The target is a Nudix hydrolase domain-containing protein from the Terrabacteria group.

Target sequence: MSDEVEAVEATPSEEPFLESSGGVVYREKNGVMQVAVVQTQRGAWVLPKGAVEREEDPEAAAIREILEETGIEGEVEEDLGKIRYEVRPDLWTGFVPKVVHQYLLRTTGGNIRPDPSEHVEARWIPVADAVRLLHHANERTVMLRAEEILNRKGPEDSGE

Starting binder sequence: PNPGLPMNEKEVKEFLDDIEKFNDEEYSKWKKGKITSTSFKALVLYIQKDLNLVAKQGFEKERIKKIMKRVDEVEKEVNKELEEERKRKQ

Predicted structure:
Amino acid sequence: MSDEVEAVEATPSEEPFLESSGGVVYREKNGVMQVAVVQTQRGAWVLPKGAVEREEDPEAAAIREILEETGIEGEVEEDLGKIRYEVRPDLWTGFVPKVVHQYLLRTTGGNIRPDPSEHVEARWIPVADAVRLLHHANERTVMLRAEEILNRKGPEDSGE
Amino acid sequence: PNPGLPMNEKEVKEFLDDIEKFNDEEYSKWKKGKITSTSFKALVLYIQKDLNLVAKQGFEKERIKKIMKRVDEVEKEVNKELEEERKRKQ
Repeated sequence: MSDEVEAVEATPSEEPFLESSGGVVYREKNGVMQVAVVQTQRGAWVLPKGAVEREEDPEAAAIREILEETGIEGEVEEDLGKIRYEVRPDLWTGFVPKVVHQYLLRTTGGNIRPDPSEHVEARWIPVADAVRLLHHANERTVMLRAEEILNRKGPEDSGE
Repeated sequence: PNPGLPMNEKEVKEFLDDIEKFNDEEYSKWKKGKITSTSFKALVLYIQKDLNLVAKQGFEKERIKKIMKRVDEVEKEVNKELEEERKRKQ
């Protein structure tokens, strides 16, 4: 009878939402922390992401989608939080809530390239440049969190 | 089309064709596991909302009722699956 959060009954307390996952995959090259970003058909730079599949953990979905969209293999190191917003599904009206799980991934392999069905380009860029380049404010906030974590990975704490 | 604005009978018929196609396609994705049950539930609620707006236009009354009944049955199916998914996580 502890504080178990068992929703034995279906409760409407939580609004259902579209669920995607993705994130920031990084590498260190020549002393610079770089992150992968992708470019939409309309020229906007964004983070890679895609729909979570049934029975797929959001971390697994992020790994899969980043590989599919950028060619980069990675493993999850940190949870960067969730982006929440509303979208209008194709063709029709109304807005549907959407949640995108965001993770920090360390590169373990692969060669960067875009998925041409989704994006026109994929690039490694310094994390500081990605903060300025990303089109959406909410993704820039996620990148700032990633940058803070990555700055702590250097041999010195004092300089950030 | 925007069902929150005035629509003529032709526009209502086209909307209903499109929404039935959309519902069937998303249902198929859900059954194949390509979207989560939470994601599909969100789309079902969106469809119900649009159908209610179109019902106010005054056309296709019996067709809308039939489609709504089917969408409500799909909602029950996904609610049941969401409950089962919750139990499996415990």

All structures and binding effects here are computed, and only experiments could confirm them.

## Design 1

Problem: What do F15→I, L43→K and E83→F do to the starting binder, the first reference? F15 touches target W92, L43 touches target L18 and P89, and E83 has no lasting contact.

Solution: The design is predicted to bind far worse, with no reliable placement on the target. Lysine's charge may suit the nonpolar L18 and P89 poorly, although the other mutations could contribute.

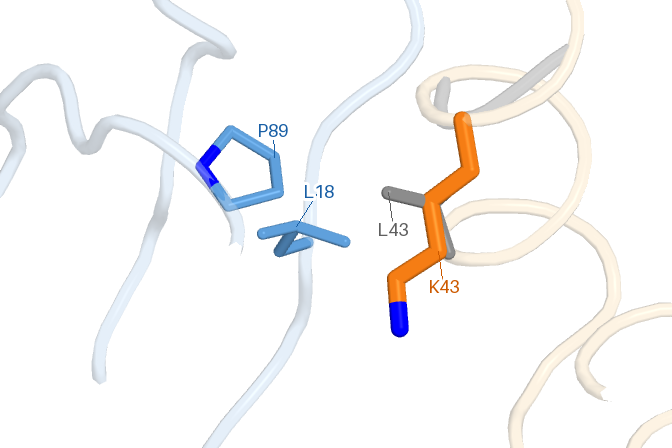
L43→K is overlaid on the reference pose near target L18 and P89, with the old side chain gray, the new one orange and target residues blue. Dashes in these pictures mark polar contacts in a single prediction; a bond that most other predictions lack is treated as absent in the text.

## Design 2

Problem: How does the binder respond to W30→R and R86→K? W30 lies against target R54 and shares a backbone hydrogen bond with it, while R86 has no regular target partner.

Solution: The predicted loss is large, and the binding mode becomes uncertain. Tryptophan offers arginine an aromatic face, whereas a second arginine may repel it.

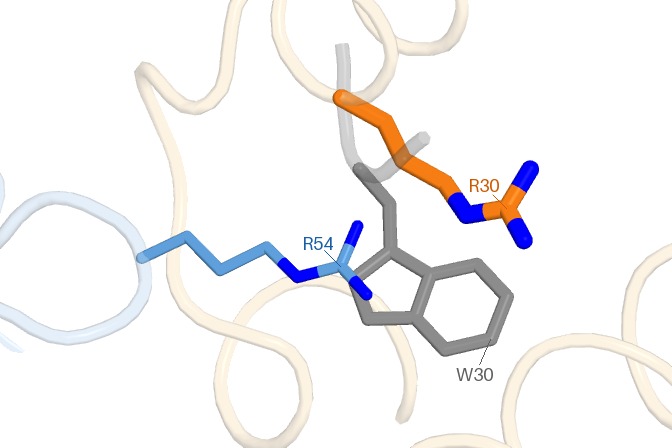
W30→R is shown beside target R54.

## Design 3

Problem: Binder P1 touches target W92, K41 touches target P16, and R86 makes no steady contact. What follows from P1→L, K41→M and R86→V?

Solution: Together they are predicted to be strongly deleterious, leaving no dependable complex. Leucine and methionine could both make nonpolar contacts, so the old interactions do not readily explain this.

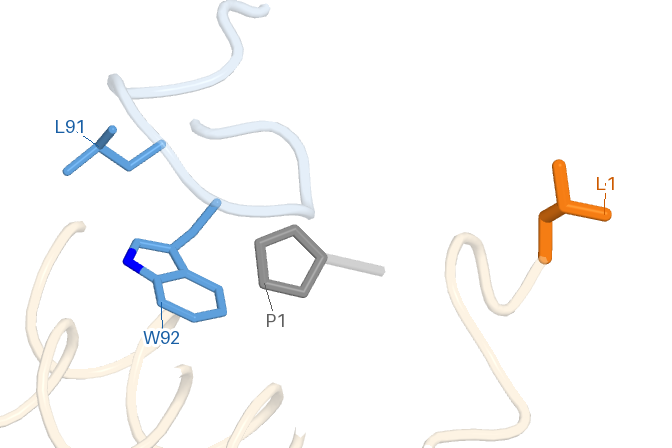
P1→L is overlaid on the reference pose near target L91 and W92.

## Design 4

Problem: What happens with S39→L and A42→K in the binder's second helix? S39 touches target L18 and hydrogen-bonds to the backbone of F17 and E19, while A42 rests on target P16 and F17.

Solution: Predicted binding is far worse, and no clear arrangement emerges. Both small residues sit close against the target, which probably leaves little room for longer side chains.

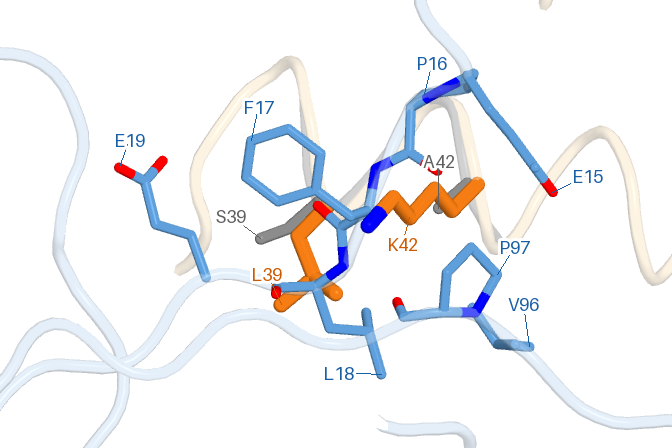
S39→L and A42→K are overlaid on the reference pose near target P16, F17, L18 and E19.

## Design 5

Problem: How do L43→Y and E83→K fare? Binder L43 meets target L18 and P89, whereas E83 has no consistent contact.

Solution: They bring a large predicted loss, with no trustworthy placement. Tyrosine may be too bulky or too polar for leucine's site, though its effect is not isolated.

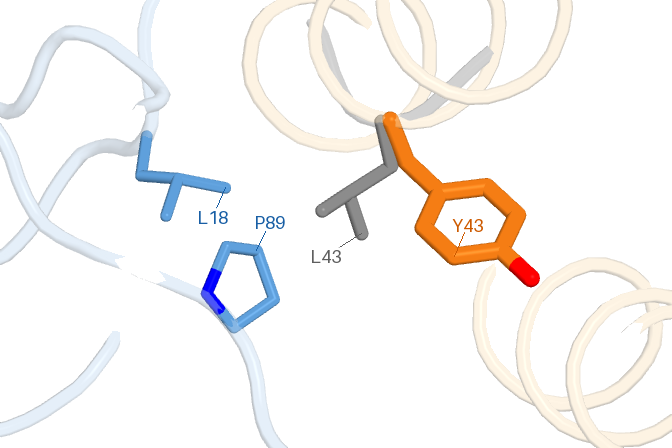
L43→Y is overlaid on the reference pose near target L18 and P89.

## Design 6

Problem: Binder D18, in the first helix, touches target W92, and D50, in the second, touches and hydrogen-bonds to target T93. What comes of D18→E and D50→Q?

Solution: The design is predicted to bind better and becomes the reference. E18 keeps the W92 contact and adds a hydrogen bond, while Q50 only grazes target W92, T93 and G94. Glutamate's longer reach may help, as may removing a charge beside this loop.

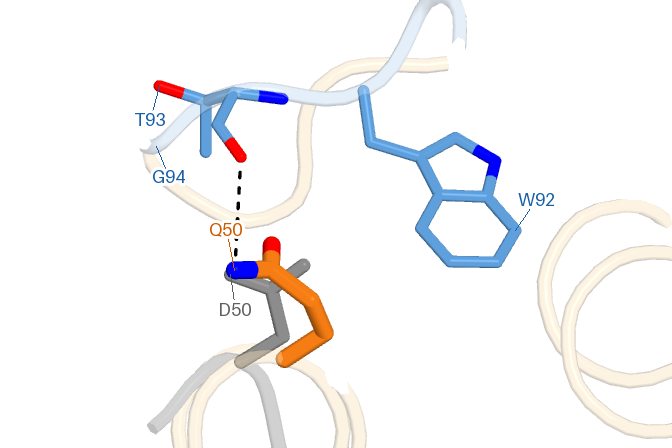
D50→Q is shown with target W92, T93 and G94.

## Design 7

Problem: What is the effect of E18→W and S39→V? Binder E18 hydrogen-bonds to target W92, and S39 lies against target L18 while bonding to the backbone on either side.

Solution: The pair is predicted to be strongly deleterious, and the complex is left uncertain. Tryptophan cannot accept a hydrogen bond as glutamate does, and branched valine lacks serine's hydroxyl, so either could be responsible.

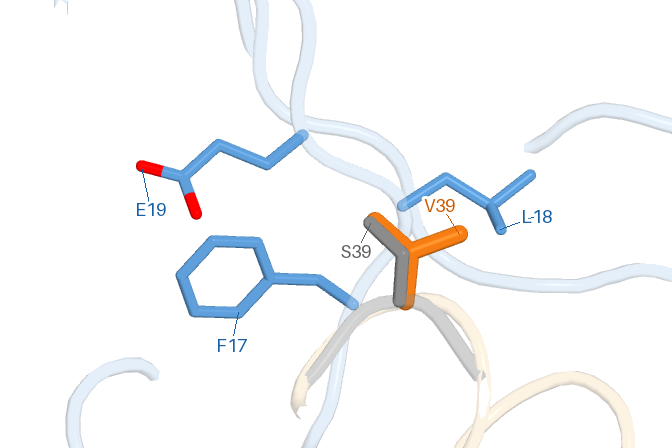
S39→V is overlaid on the reference pose near target F17, L18 and E19.

## Design 8

Problem: What do E18→K, T36→Y and Y46→L do together? E18 bonds to target W92, and loop residue T36 pairs backbones with target V52. Y46 touches target P89, W92, G94 and V96 and hydrogen-bonds to the T93 backbone.

Solution: This design is predicted to bind far worse and cannot be placed reliably. Losing tyrosine's broad ring and hydroxyl at 46 is a plausible cause, but all three mutations alter contact residues.

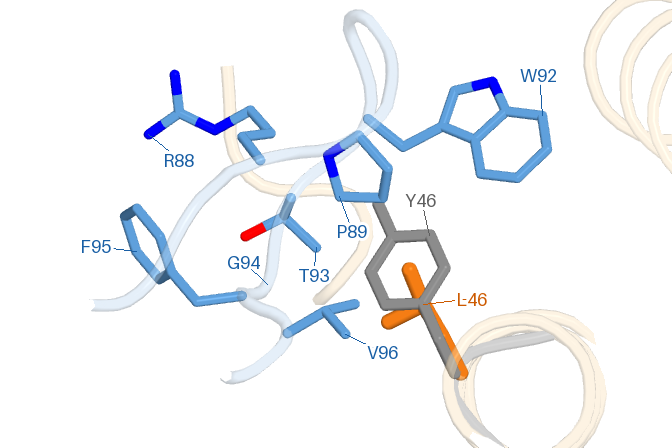
Y46→L is overlaid on the reference pose near target P89, W92, T93, G94 and V96.

## Design 9

Problem: Binder I19 touches target W92, and loop residue K34 forms a salt bridge with target E53. How do I19→Y and K34→R compare with the reference?

Solution: The result is a predicted loss. Y19 still touches W92 and R34 still pairs with E53, so the contacts leave the decline unexplained.

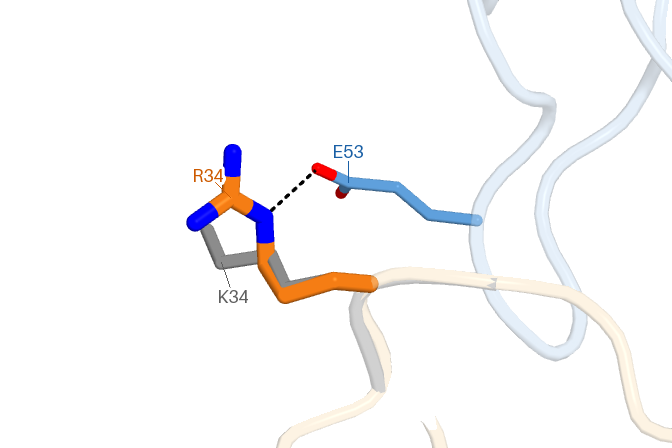
K34→R is shown beside target E53.

## Design 10

Problem: What results from N2→S, F15→Y and A42→V? Binder N2 touches target T93, F15 touches target W92, and A42 sits against target P16 and F17.

Solution: A large loss is predicted, with no well-defined binding mode. Valine may crowd the spot that alanine fills, although this design cannot separate the three mutations.

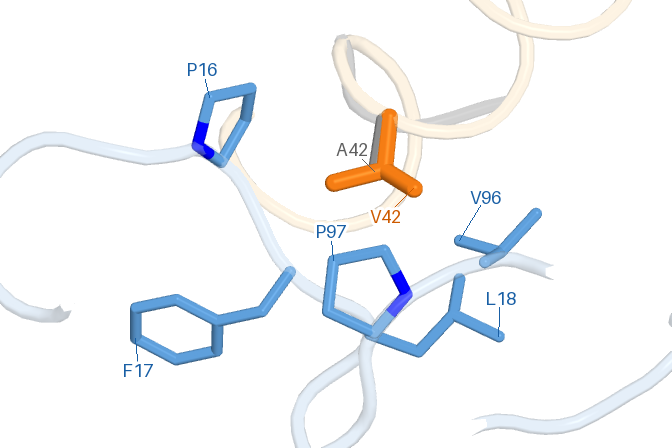
A42→V is overlaid on the reference pose near target P16, F17 and L18.

## Design 11

Problem: Binder A42 meets target P16 and F17, and its neighbour L43 meets target L18 and P89. What happens when both shrink through A42→G and L43→V?

Solution: The design is predicted to bind far worse, and its placement is unclear. Smaller side chains probably leave gaps against the nonpolar patch, and glycine may also loosen the helix.

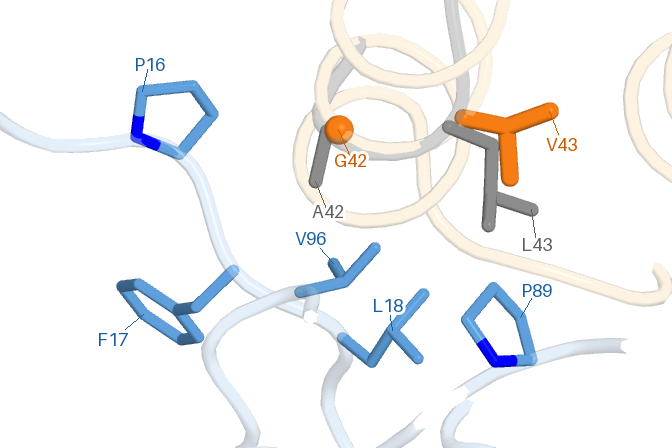
A42→G and L43→V are overlaid on the reference pose near target P16, F17, L18 and P89.

## Design 12

Problem: How do L43→P, E85→D and R88→I fare? L43 touches target L18 and P89. In the binder's third helix, E85 forms a salt bridge with target R54 and lies against the like-charged E55, which binder R88 pairs with.

Solution: They are predicted to be strongly deleterious, yielding no credible complex. Proline likely distorts the second helix, while shortening E85 and removing the charge of R88 could cost salt bridges.

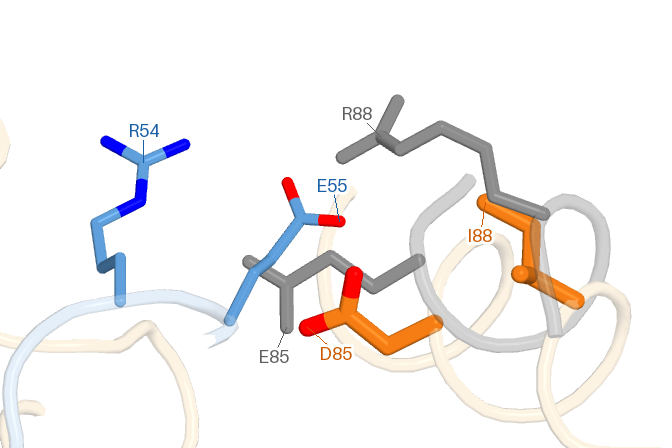
E85→D and R88→I are overlaid on the reference pose near target R54 and E55.

## Design 13

Problem: What follows from N23→F, T38→N and K49→R? Binder T38, in the second helix, touches target P16 and F17, while N23 and K49 have no lasting contacts.

Solution: A predicted gain makes this the new reference. N38 still touches P16 and hydrogen-bonds to the F17 backbone, R49 bonds to the backbone of target F95, and F23 finds no steady partner. Nearby, binder T36 gains a hydrogen bond to target E19, and S39 loses its backbone pairing with F17. The new bonds plausibly outweigh the lost one, but no single mutation can be credited.

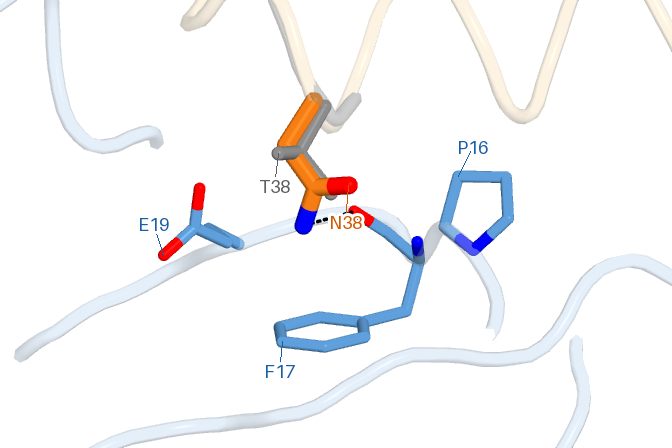
T38→N is shown with target P16, F17 and E19.

## Design 14

Problem: Binder S39 touches target L18 and bonds to the E19 backbone, while Y46 spans target P89, W92, G94 and V96 and bonds to the T93 backbone. What do S39→V and Y46→D do?

Solution: Predicted binding falls sharply, with no dependable placement. Aspartate would put a short, charged group where a ring covered nonpolar surface, and valine may fit poorly against the target backbone.

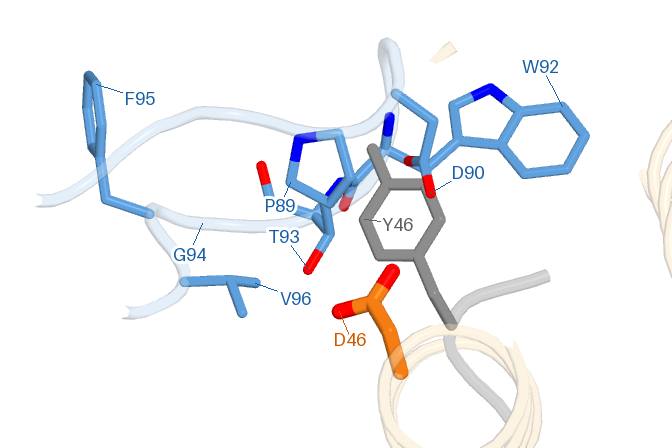
Y46→D is shown with target P89, W92, T93, G94 and V96.

## Design 15

Problem: What is the effect of N2→E and N38→I? Binder N2 only brushes target T93, whereas N38 touches target P16 and bonds to the F17 backbone.

Solution: The design is predicted to bind worse. E2 skims target R88 and T93, and I38 touches P16 and F17 without the hydrogen bond. Binder S39 regains its backbone pairing with F17, but T36 stops resting against target E19. This suggests that asparagine's bond is useful, though E2 may share the blame.

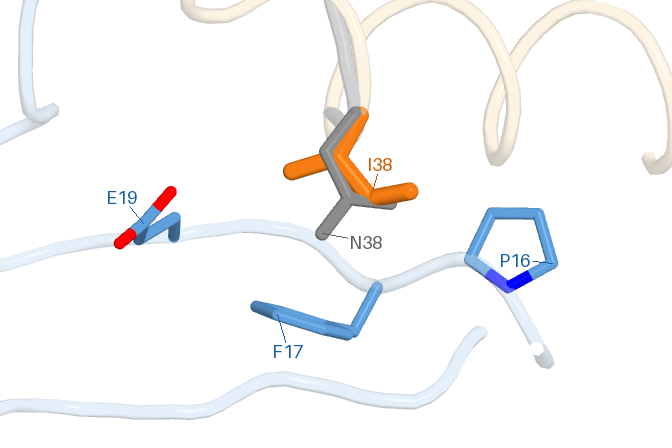
N38→I is shown with target P16, F17 and E19.

## Design 16

Problem: How does the binder respond to F15→Y and N79→D? F15, in the first helix, touches target W92, and N79, in the third, has no regular contact.

Solution: The pair is predicted to be beneficial and is carried forward. Y15 touches target L91 as well as W92, while D79 has no steady partner. Binder M7 and E14 now meet W92, as I19, F22 and Y46 leave it, and I19 picks up L91. This repacking may explain the gain. F15→Y also appears in design 10, so that loss probably reflects its companion mutations or the different reference.

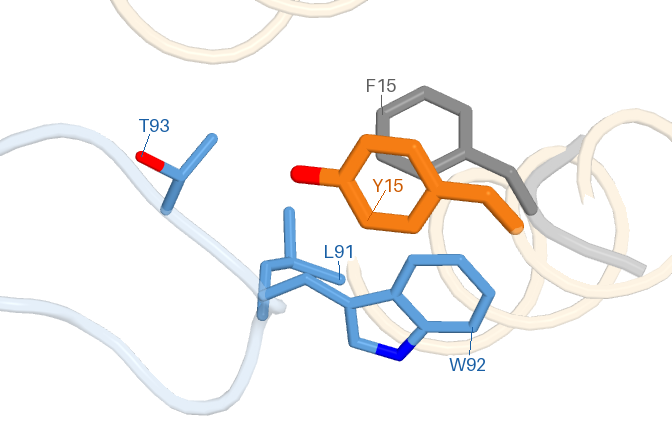
F15→Y is shown with target L91, W92 and T93.

## What the predictions favor

Design 16 is the best overall and is predicted to bind far better than the start. It carries F15→Y, D18→E, N23→F, T38→N, K49→R, D50→Q and N79→D.

Final sequence: PNPGLPMNEKEVKEYLDEIEKFFDEEYSKWKKGKITSNSFKALVLYIQRQLNLVAKQGFEKERIKKIMKRVDEVEKEVDKELEEERKRKQ

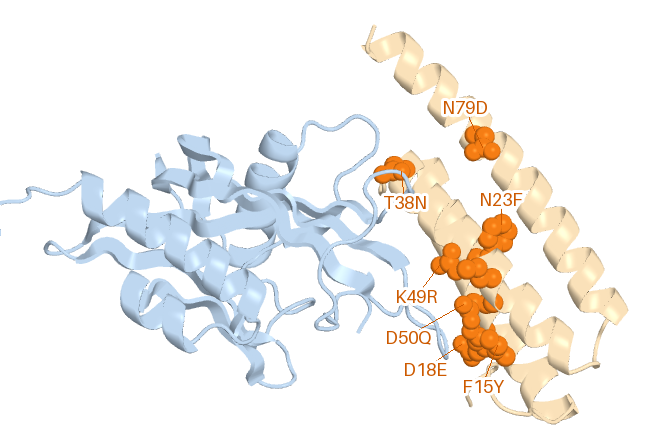
The final complex shows the target in pale blue and the binder in pale orange, with side chains that differ from the start as orange spheres.

The predictions favor a second helix fitted closely to target P16 through E19 and P89 through V96. That means small serine at binder position 39, alanine at 42, leucine at 43 and tyrosine at 46. On either side, they favor hydrogen-bonding side chains that reach the target backbone, N38 for F17 and R49 for F95, with neutral Q50 beside T93.

Target L91 and W92 appear to suit aromatic rings and extended side chains, supplied by binder Y15, E18, I19 and F22. The charged target loop is met by complementary partners: binder K34 for E53, W30, E81 and E85 for R54, and R88 for E55.

Because every mutation comes with others, the preferences at single positions remain inferences. The predictions argue against added bulk at 39 or 42, glycine or proline in the second helix, a charge or a change of size at 43, losing the ring at 46, and a positive charge at 30 facing target R54.